Scientist: The target is a 6-bladed beta-propeller from Bacteroidaceae, with this sequence: MKKSMPLYLALLLSVFTACHSTNGQSEDNTILLPLNLTSPQKELPLSSFIDSVTTIRLALPDSMFFGSVSRIYFEGNNIYASDSKQNVVFRFDRSGRFLNSIGRQGGGPGEYTELSGFFLGKDCLFLEDLATRRIFSYSPDGTFIRNITFPFSLIYDDIVALPDSNFLCYQLSCSQLDNSNGLWIMNDKGEKVETILQKEEVYPYSSSMFARMTTDTEGIVHAFNPSSGEFYRYDPVRKVISRTYQFQPDVKLKSQFIGHRTTLDIKDERAGCDMAIESDHYLYTLWTIFSDSPRGRGVHVLYHKQTGELTTFERPLIDLPGMFSLGLYVSSNYPNALVLQYSDEYVAEYYPKEYKELEMKENILLVKVLHFK

The starting minibinder is: MDRFDKILERMSEFYFELLKKFGFDEDSVRRVVRDKDQRREFSELLFRFWQSVDENLREFFLRKLRELAE

This is the structural model for those sequences.
Amino acid sequence: MKKSMPLYLALLLSVFTACHSTNGQSEDNTILLPLNLTSPQKELPLSSFIDSVTTIRLALPDSMFFGSVSRIYFEGNNIYASDSKQNVVFRFDRSGRFLNSIGRQGGGPGEYTELSGFFLGKDCLFLEDLATRRIFSYSPDGTFIRNITFPFSLIYDDIVALPDSNFLCYQLSCSQLDNSNGLWIMNDKGEKVETILQKEEVYPYSSSMFARMTTDTEGIVHAFNPSSGEFYRYDPVRKVISRTYQFQPDVKLKSQFIGHRTTLDIKDERAGCDMAIESDHYLYTLWTIFSDSPRGRGVHVLYHKQTGELTTFERPLIDLPGMFSLGLYVSSNYPNALVLQYSDEYVAEYYPKEYKELEMKENILLVKVLHFK
Amino acid sequence: MDRFDKILERMSEFYFELLKKFGFDEDSVRRVVRDKDQRREFSELLFRFWQSVDENLREFFLRKLRELAE
């Protein structure tokens, strides 16, 4: 029946094929995650997916204080905490004892106008000044090594170091006309040298403060798109990119509002993924359903990789020894863990008993590492 | 400035529309958005407020937002 095939049947097949096509990657490796954001269960016990809690008191000298901690990275015997209000990185040992500061705001050599972020390299730190398109490398002891300047025609939302001295850059701030959306490689001279994943669509801007990428202990980069629910895995040794997950919520994703510049342009309810933590056995994500409500609605999502179980819940039940609150999630690289921070002021105001027992004050940041089962 | 100026303009409109629901006045919002350091701090507090699912954390960050806008 080569001529008598119904036109609407041929059209229907074409539409289905076009709707499931994706750029450049094998879809048969992607795990599809249908997601119930509208009817989550009330709570889920932490003890059902967290094995244990490690508490670390990060202690600055008495003359110093924490302003606003944005990232906490662990490497060897070091803990690094960036302070976005004071524009500095603090270095501690694994017991939380202060060792030194790294970086300085100013106009001299190795000094930045503003600390936009930081990430780890081999035996060094990279401190970012996005406003001037500069990346400053430092040794852990605080010695400035060199800087990289990249042109204003390049921009990224997140960046990680690669083993070959290149950088993997991530851009989903889709208001740009420069075609830098997606994942791409920058060399150590600040030049874009390769496109790994091209994204053509203009999405509403996402203002998430969380890192979009993390490098695991095997050197694999895990990345997620807050607006589309897409998750990626990049192997820098084999130079292979694959989409690992696609979330499919029962609320429209921000990425389905193509052509809007911000979420303010959108009257409809929409969902975005604010944070993602991937462990050996779990993918844990935090979602916001944004609407005309001034607060929105938060939903926790736990995916068990071996069983395929996907659980959505409104709040964790705090049922572990050593936990008094969930605290604030912070971007980290601790393997197989959630990392939480607790400012002195927050604990003093709401948990005065714990404040006293932990001997907290302005120079103390409480950190809890929740180890996945 | 092209890209950053446009982002800041949209953030100003966003902050004002949101903060009206919490009783902030237009002059306070415009002052906060015009100062680079206050705008950065306000943006971080607002993000942390939205990201917080714990009621005590949400109250803490909302109070911090109110203090900054005074």

Colleague: All structures and binding effects here are predicted by computation rather than measured in a laboratory.

Scientist: What does R3P+K6Q do to the binder?

Colleague: It ranks about the same, so the starting design stays. In helix 1, R3 rests against target Q176, near the like-charged R133. Proline makes no lasting contact, nor does either residue at position 6. The binder shifts, bringing its F14 against target I266. Any relief from repulsion may offset the lost packing.

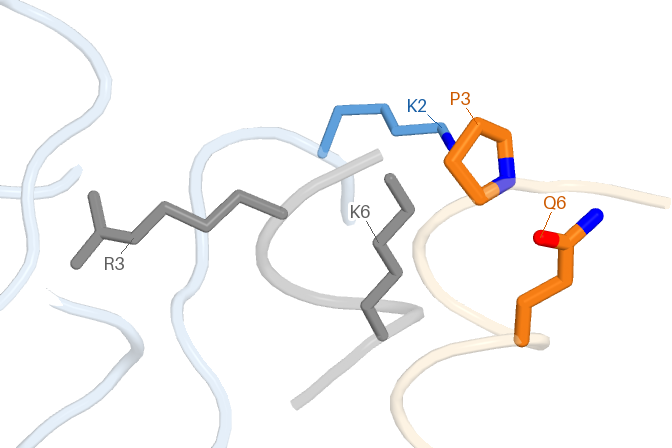
R3P+K6Q is shown with target K2, with old side chains gray, new ones orange and target residues blue. The close-ups each come from a single predicted structure, whose polar contacts are dashed; the text counts only contacts that most of the models share.

Scientist: How about R40Q+F61P?

Colleague: That candidate ranks far worse and has no reliable predicted placement. R40, in helix 3, forms a salt bridge with target E114 and hydrogen bonds to N87 and the L115 backbone. F61, in helix 4, lies against target L328. Glutamine removes the charge, while proline removes the aromatic ring and may break the helix. Either could be responsible.

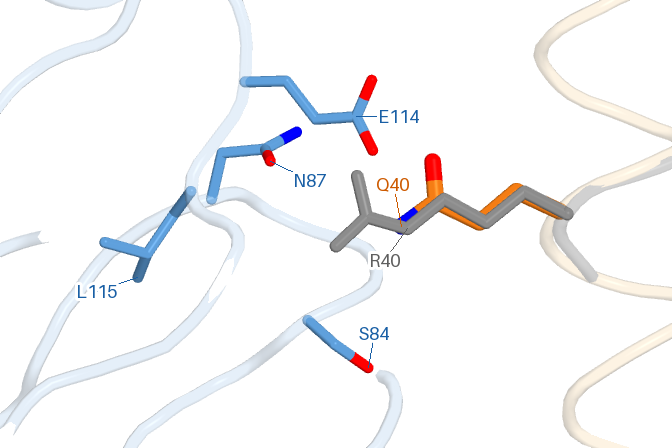
R40Q is shown with target S84, N87, E114 and L115.

Scientist: And F4L+N56D?

Colleague: It ranks better and becomes the best design so far. Position 4, in helix 1, only grazes the target either way. N56, in helix 4, leans on target Y350 and hydrogen bonds to Y351, whereas aspartate bonds to Y346 and Y351 and nestles against both and Y350. A carboxylate accepts hydrogen bonds well from tyrosine hydroxyls, which may help, though neither mutation is tested alone.

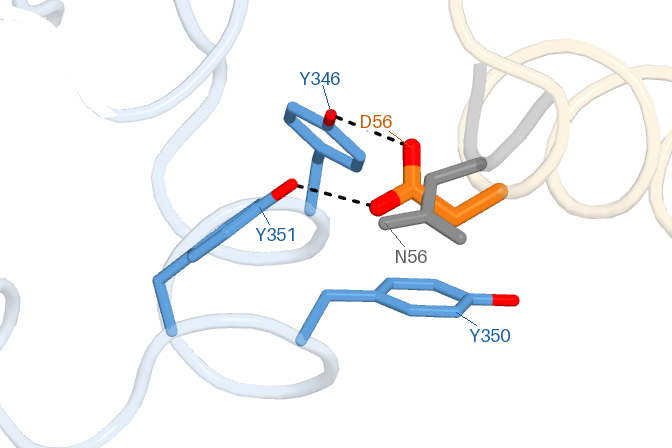
N56D is shown with target Y346, Y350 and Y351.

Scientist: What happens on adding V53E+R63Y?

Colleague: The design ranks far worse, with no dependable fit. V53, in the binder's loop, sits against target R315 and L326, and R63, in helix 4, pairs with target E349. Glutamate may be costly to bury even near an arginine, and tyrosine cannot preserve the salt bridge.

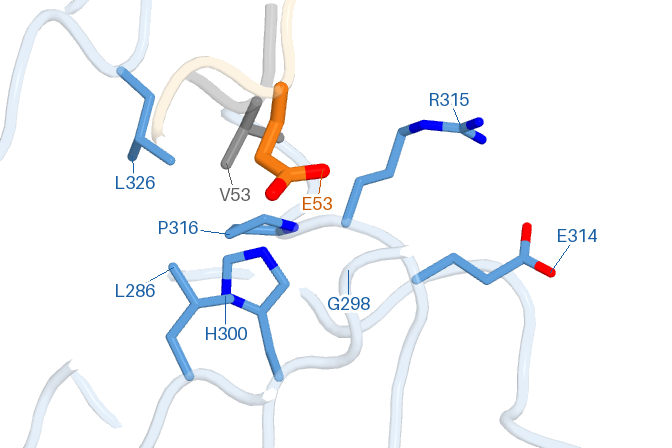
V53E is shown with target residues including L286, H300, R315 and L326.

Scientist: Where does W50M+D56M land?

Colleague: It ranks far worse, and its position on the target is uncertain. W50, in helix 3, contacts target F290 and hydrogen bonds to the P294 backbone, while D56 bonds to the target's tyrosines. Methionine supplies neither the indole donor nor the carboxylate, so both sites plausibly suffer.

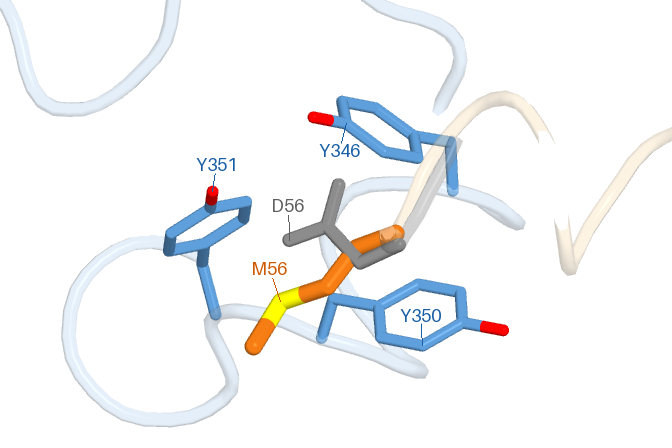
D56M is shown with target Y346, Y350 and Y351.

Scientist: What about F22W+D54F?

Colleague: This pair also ranks far worse, yielding no trustworthy complex. F22, in helix 1, touches target P294. D54, in the loop, lies against target S325 and hydrogen bonds to the L326 backbone. A phenylalanine side chain cannot form such a bond, and either larger residue might crowd the interface.

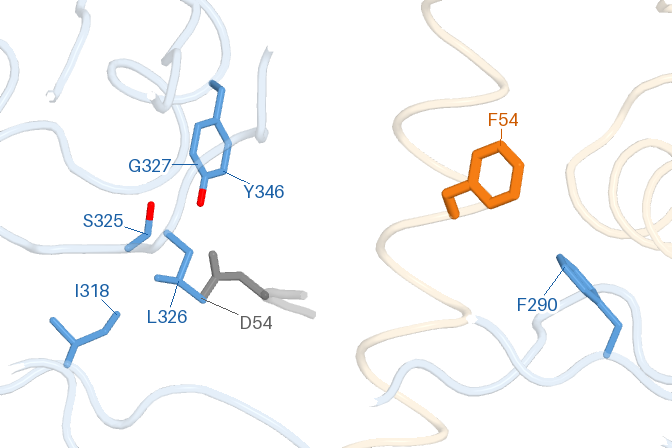
D54F is shown with target residues including S325, L326, G327 and Y346.

Scientist: How does E44D fare?

Colleague: It ranks better and is carried forward. E44, in helix 3, hydrogen bonds to target S68 and S84 and touches M209. Aspartate keeps only the S68 bond, and the binder shifts, bringing its V53 against target H300 and away from R315. The shorter side chain may let the helix settle more comfortably, but the contacts alone do not explain the gain.

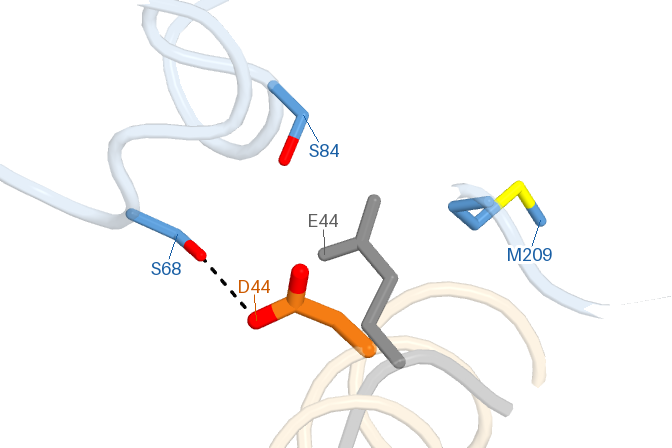
E44D is shown with target S68, S84 and M209.

Scientist: And F60N?

Colleague: That single mutation ranks far worse, leaving no convincing placement. F60, in helix 4, presses against target E345, Y346 and Y350. Small, polar asparagine probably cannot cover this largely aromatic surface as the phenyl ring does.

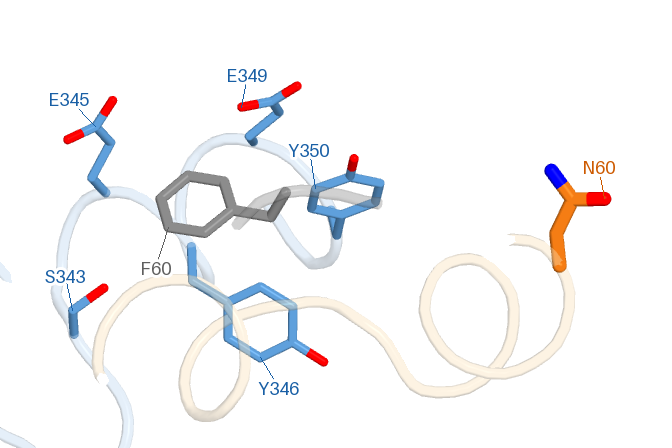
F60N is shown with target residues including E345, Y346 and Y350.

Scientist: What comes of F47I+R58S?

Colleague: The candidate ranks far worse. Position 47, in helix 3, contacts target M209 with either side chain. In helix 4, R58 only skims target G296, whereas serine hydrogen bonds to R295. However, the binder moves: its D54 leaves target S325 and L326, and its D56 loses the bond to target Y346. Those losses may outweigh the new contacts.

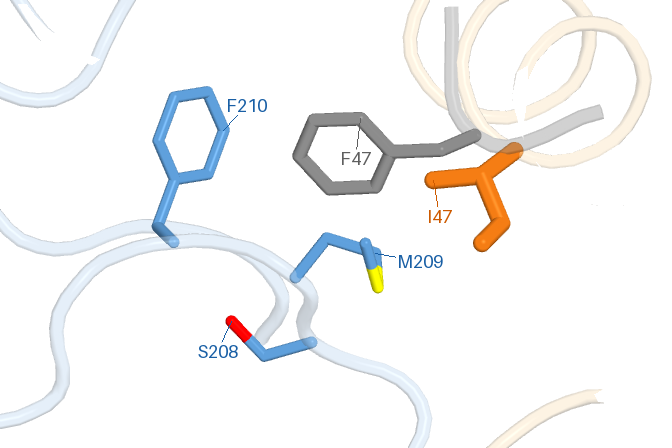
F47I is shown with target S208, M209 and F210.

Scientist: How does K20W+E59Y compare?

Colleague: Against the best design so far, it ranks far worse. K20, in helix 1, brushes target D292, and tryptophan finds no stable partner. Position 59, in helix 4, hardly reaches target Y350 before or after. The binder shifts, losing contacts from its V53, D54 and D56 to target H300, S325 and Y346, respectively, the last a hydrogen bond. Why such peripheral mutations move it is unclear.

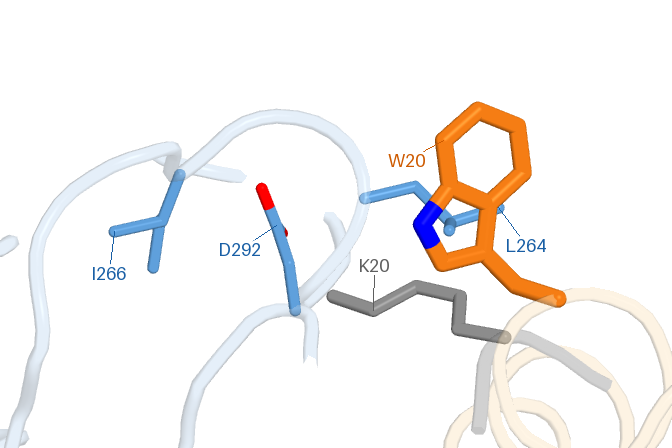
K20W is shown with target L264, I266 and D292.

Scientist: What about F14Y+Q51F?

Colleague: It ranks better, and both mutations are kept. Position 14, in helix 1, rests on target F290 with either ring. Q51, in helix 3, only grazes target F210, L328 and Y329, while phenylalanine fits against M209, F210, D274 and L286. Binder R48 also gains contact with target M209. Filling this mostly hydrophobic patch is a plausible benefit, although F14Y may contribute.

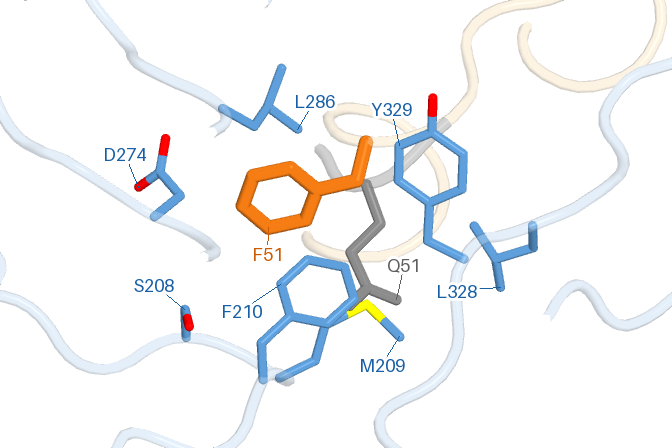
Q51F is shown with target residues including M209, F210, D274 and L286.

Scientist: And F51V+D54F?

Colleague: Together they rank far worse, with no reliable arrangement on the target. Valine is probably too short to fill the space F51 occupies by target M209 and F210. Phenylalanine again replaces the small, polar D54 beside the target's L326 backbone. The effects cannot be separated.

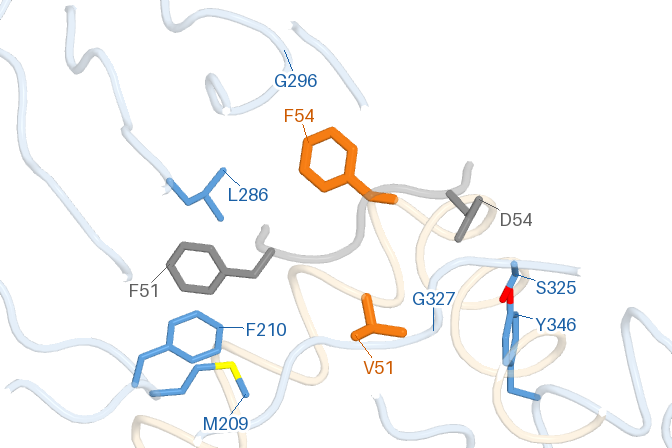
F51V+D54F is shown with target residues including M209, F210, L286 and S325.

Scientist: What does D54Y+R63Y give?

Colleague: A candidate that ranks far worse and cannot be placed with confidence. The tyrosines replace the aspartate that bonds to target L326 and the arginine that pairs with target E349. Every candidate with an aromatic residue at binder position 54 fares badly, suggesting a poor fit, but each carries another mutation.

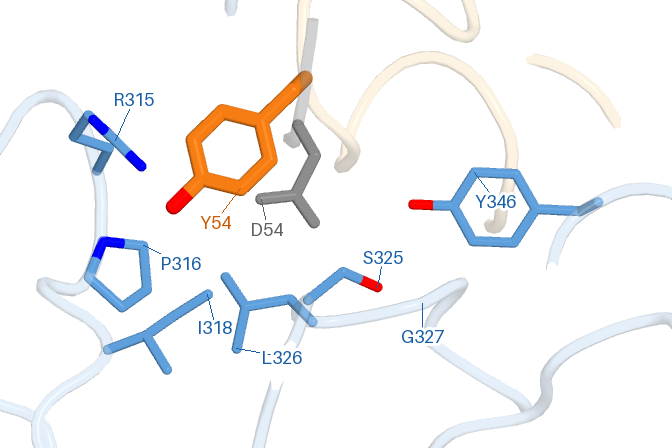
D54Y is shown with target residues including I318, S325, L326 and Y346.

Scientist: Which design is best overall?

Colleague: The one carrying F4L+F14Y+E44D+Q51F+N56D, which ranks far better than the start and has a confidently predicted interface: MDRLDKILERMSEYYFELLKKFGFDEDSVRRVVRDKDQRREFSDLLFRFWFSVDEDLREFFLRKLRELAE

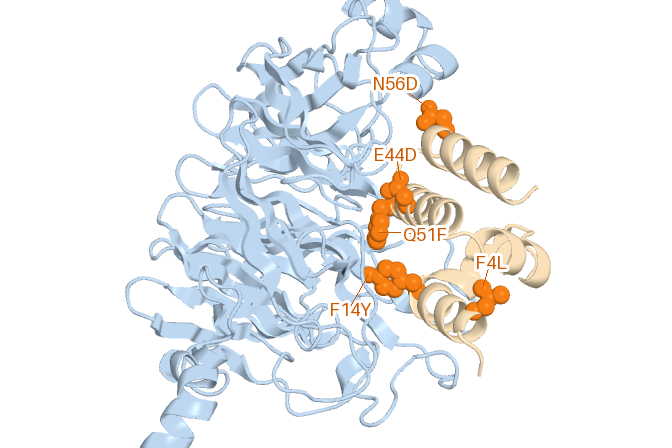
The final complex is shown with the target pale blue, the binder pale orange and side chains that differ from the start as orange spheres.

Scientist: So what does this target want from a binder?

Colleague: The predictions favor aromatic packing from helices 3 and 4: F47 and F51 around target M209, W50 on target T288, F60 on target Y346 and Y350, and F61 on target L328. Of these, only F60 is tested alone. They also favor short acidic side chains, with D44 bonding to target S68, D54 to the target's L326 backbone and D56 to target Y346 and Y351, alongside a small hydrophobic V53 in the loop.

Around these, binder R40 and R48 supply hydrogen bonds. Binder K36, R63 and K64 pair with target E114, E349 and E345, and binder E41 and E55 with target K85 and R297.

The predictions argue against a small polar residue at binder position 60. Less certainly, since the mutations come in pairs, they disfavor rings at 54 or 63, charge at 53, proline at 61, smaller replacements at 40, 47, 50 or 51, methionine at 56, and added bulk at 20 or 59.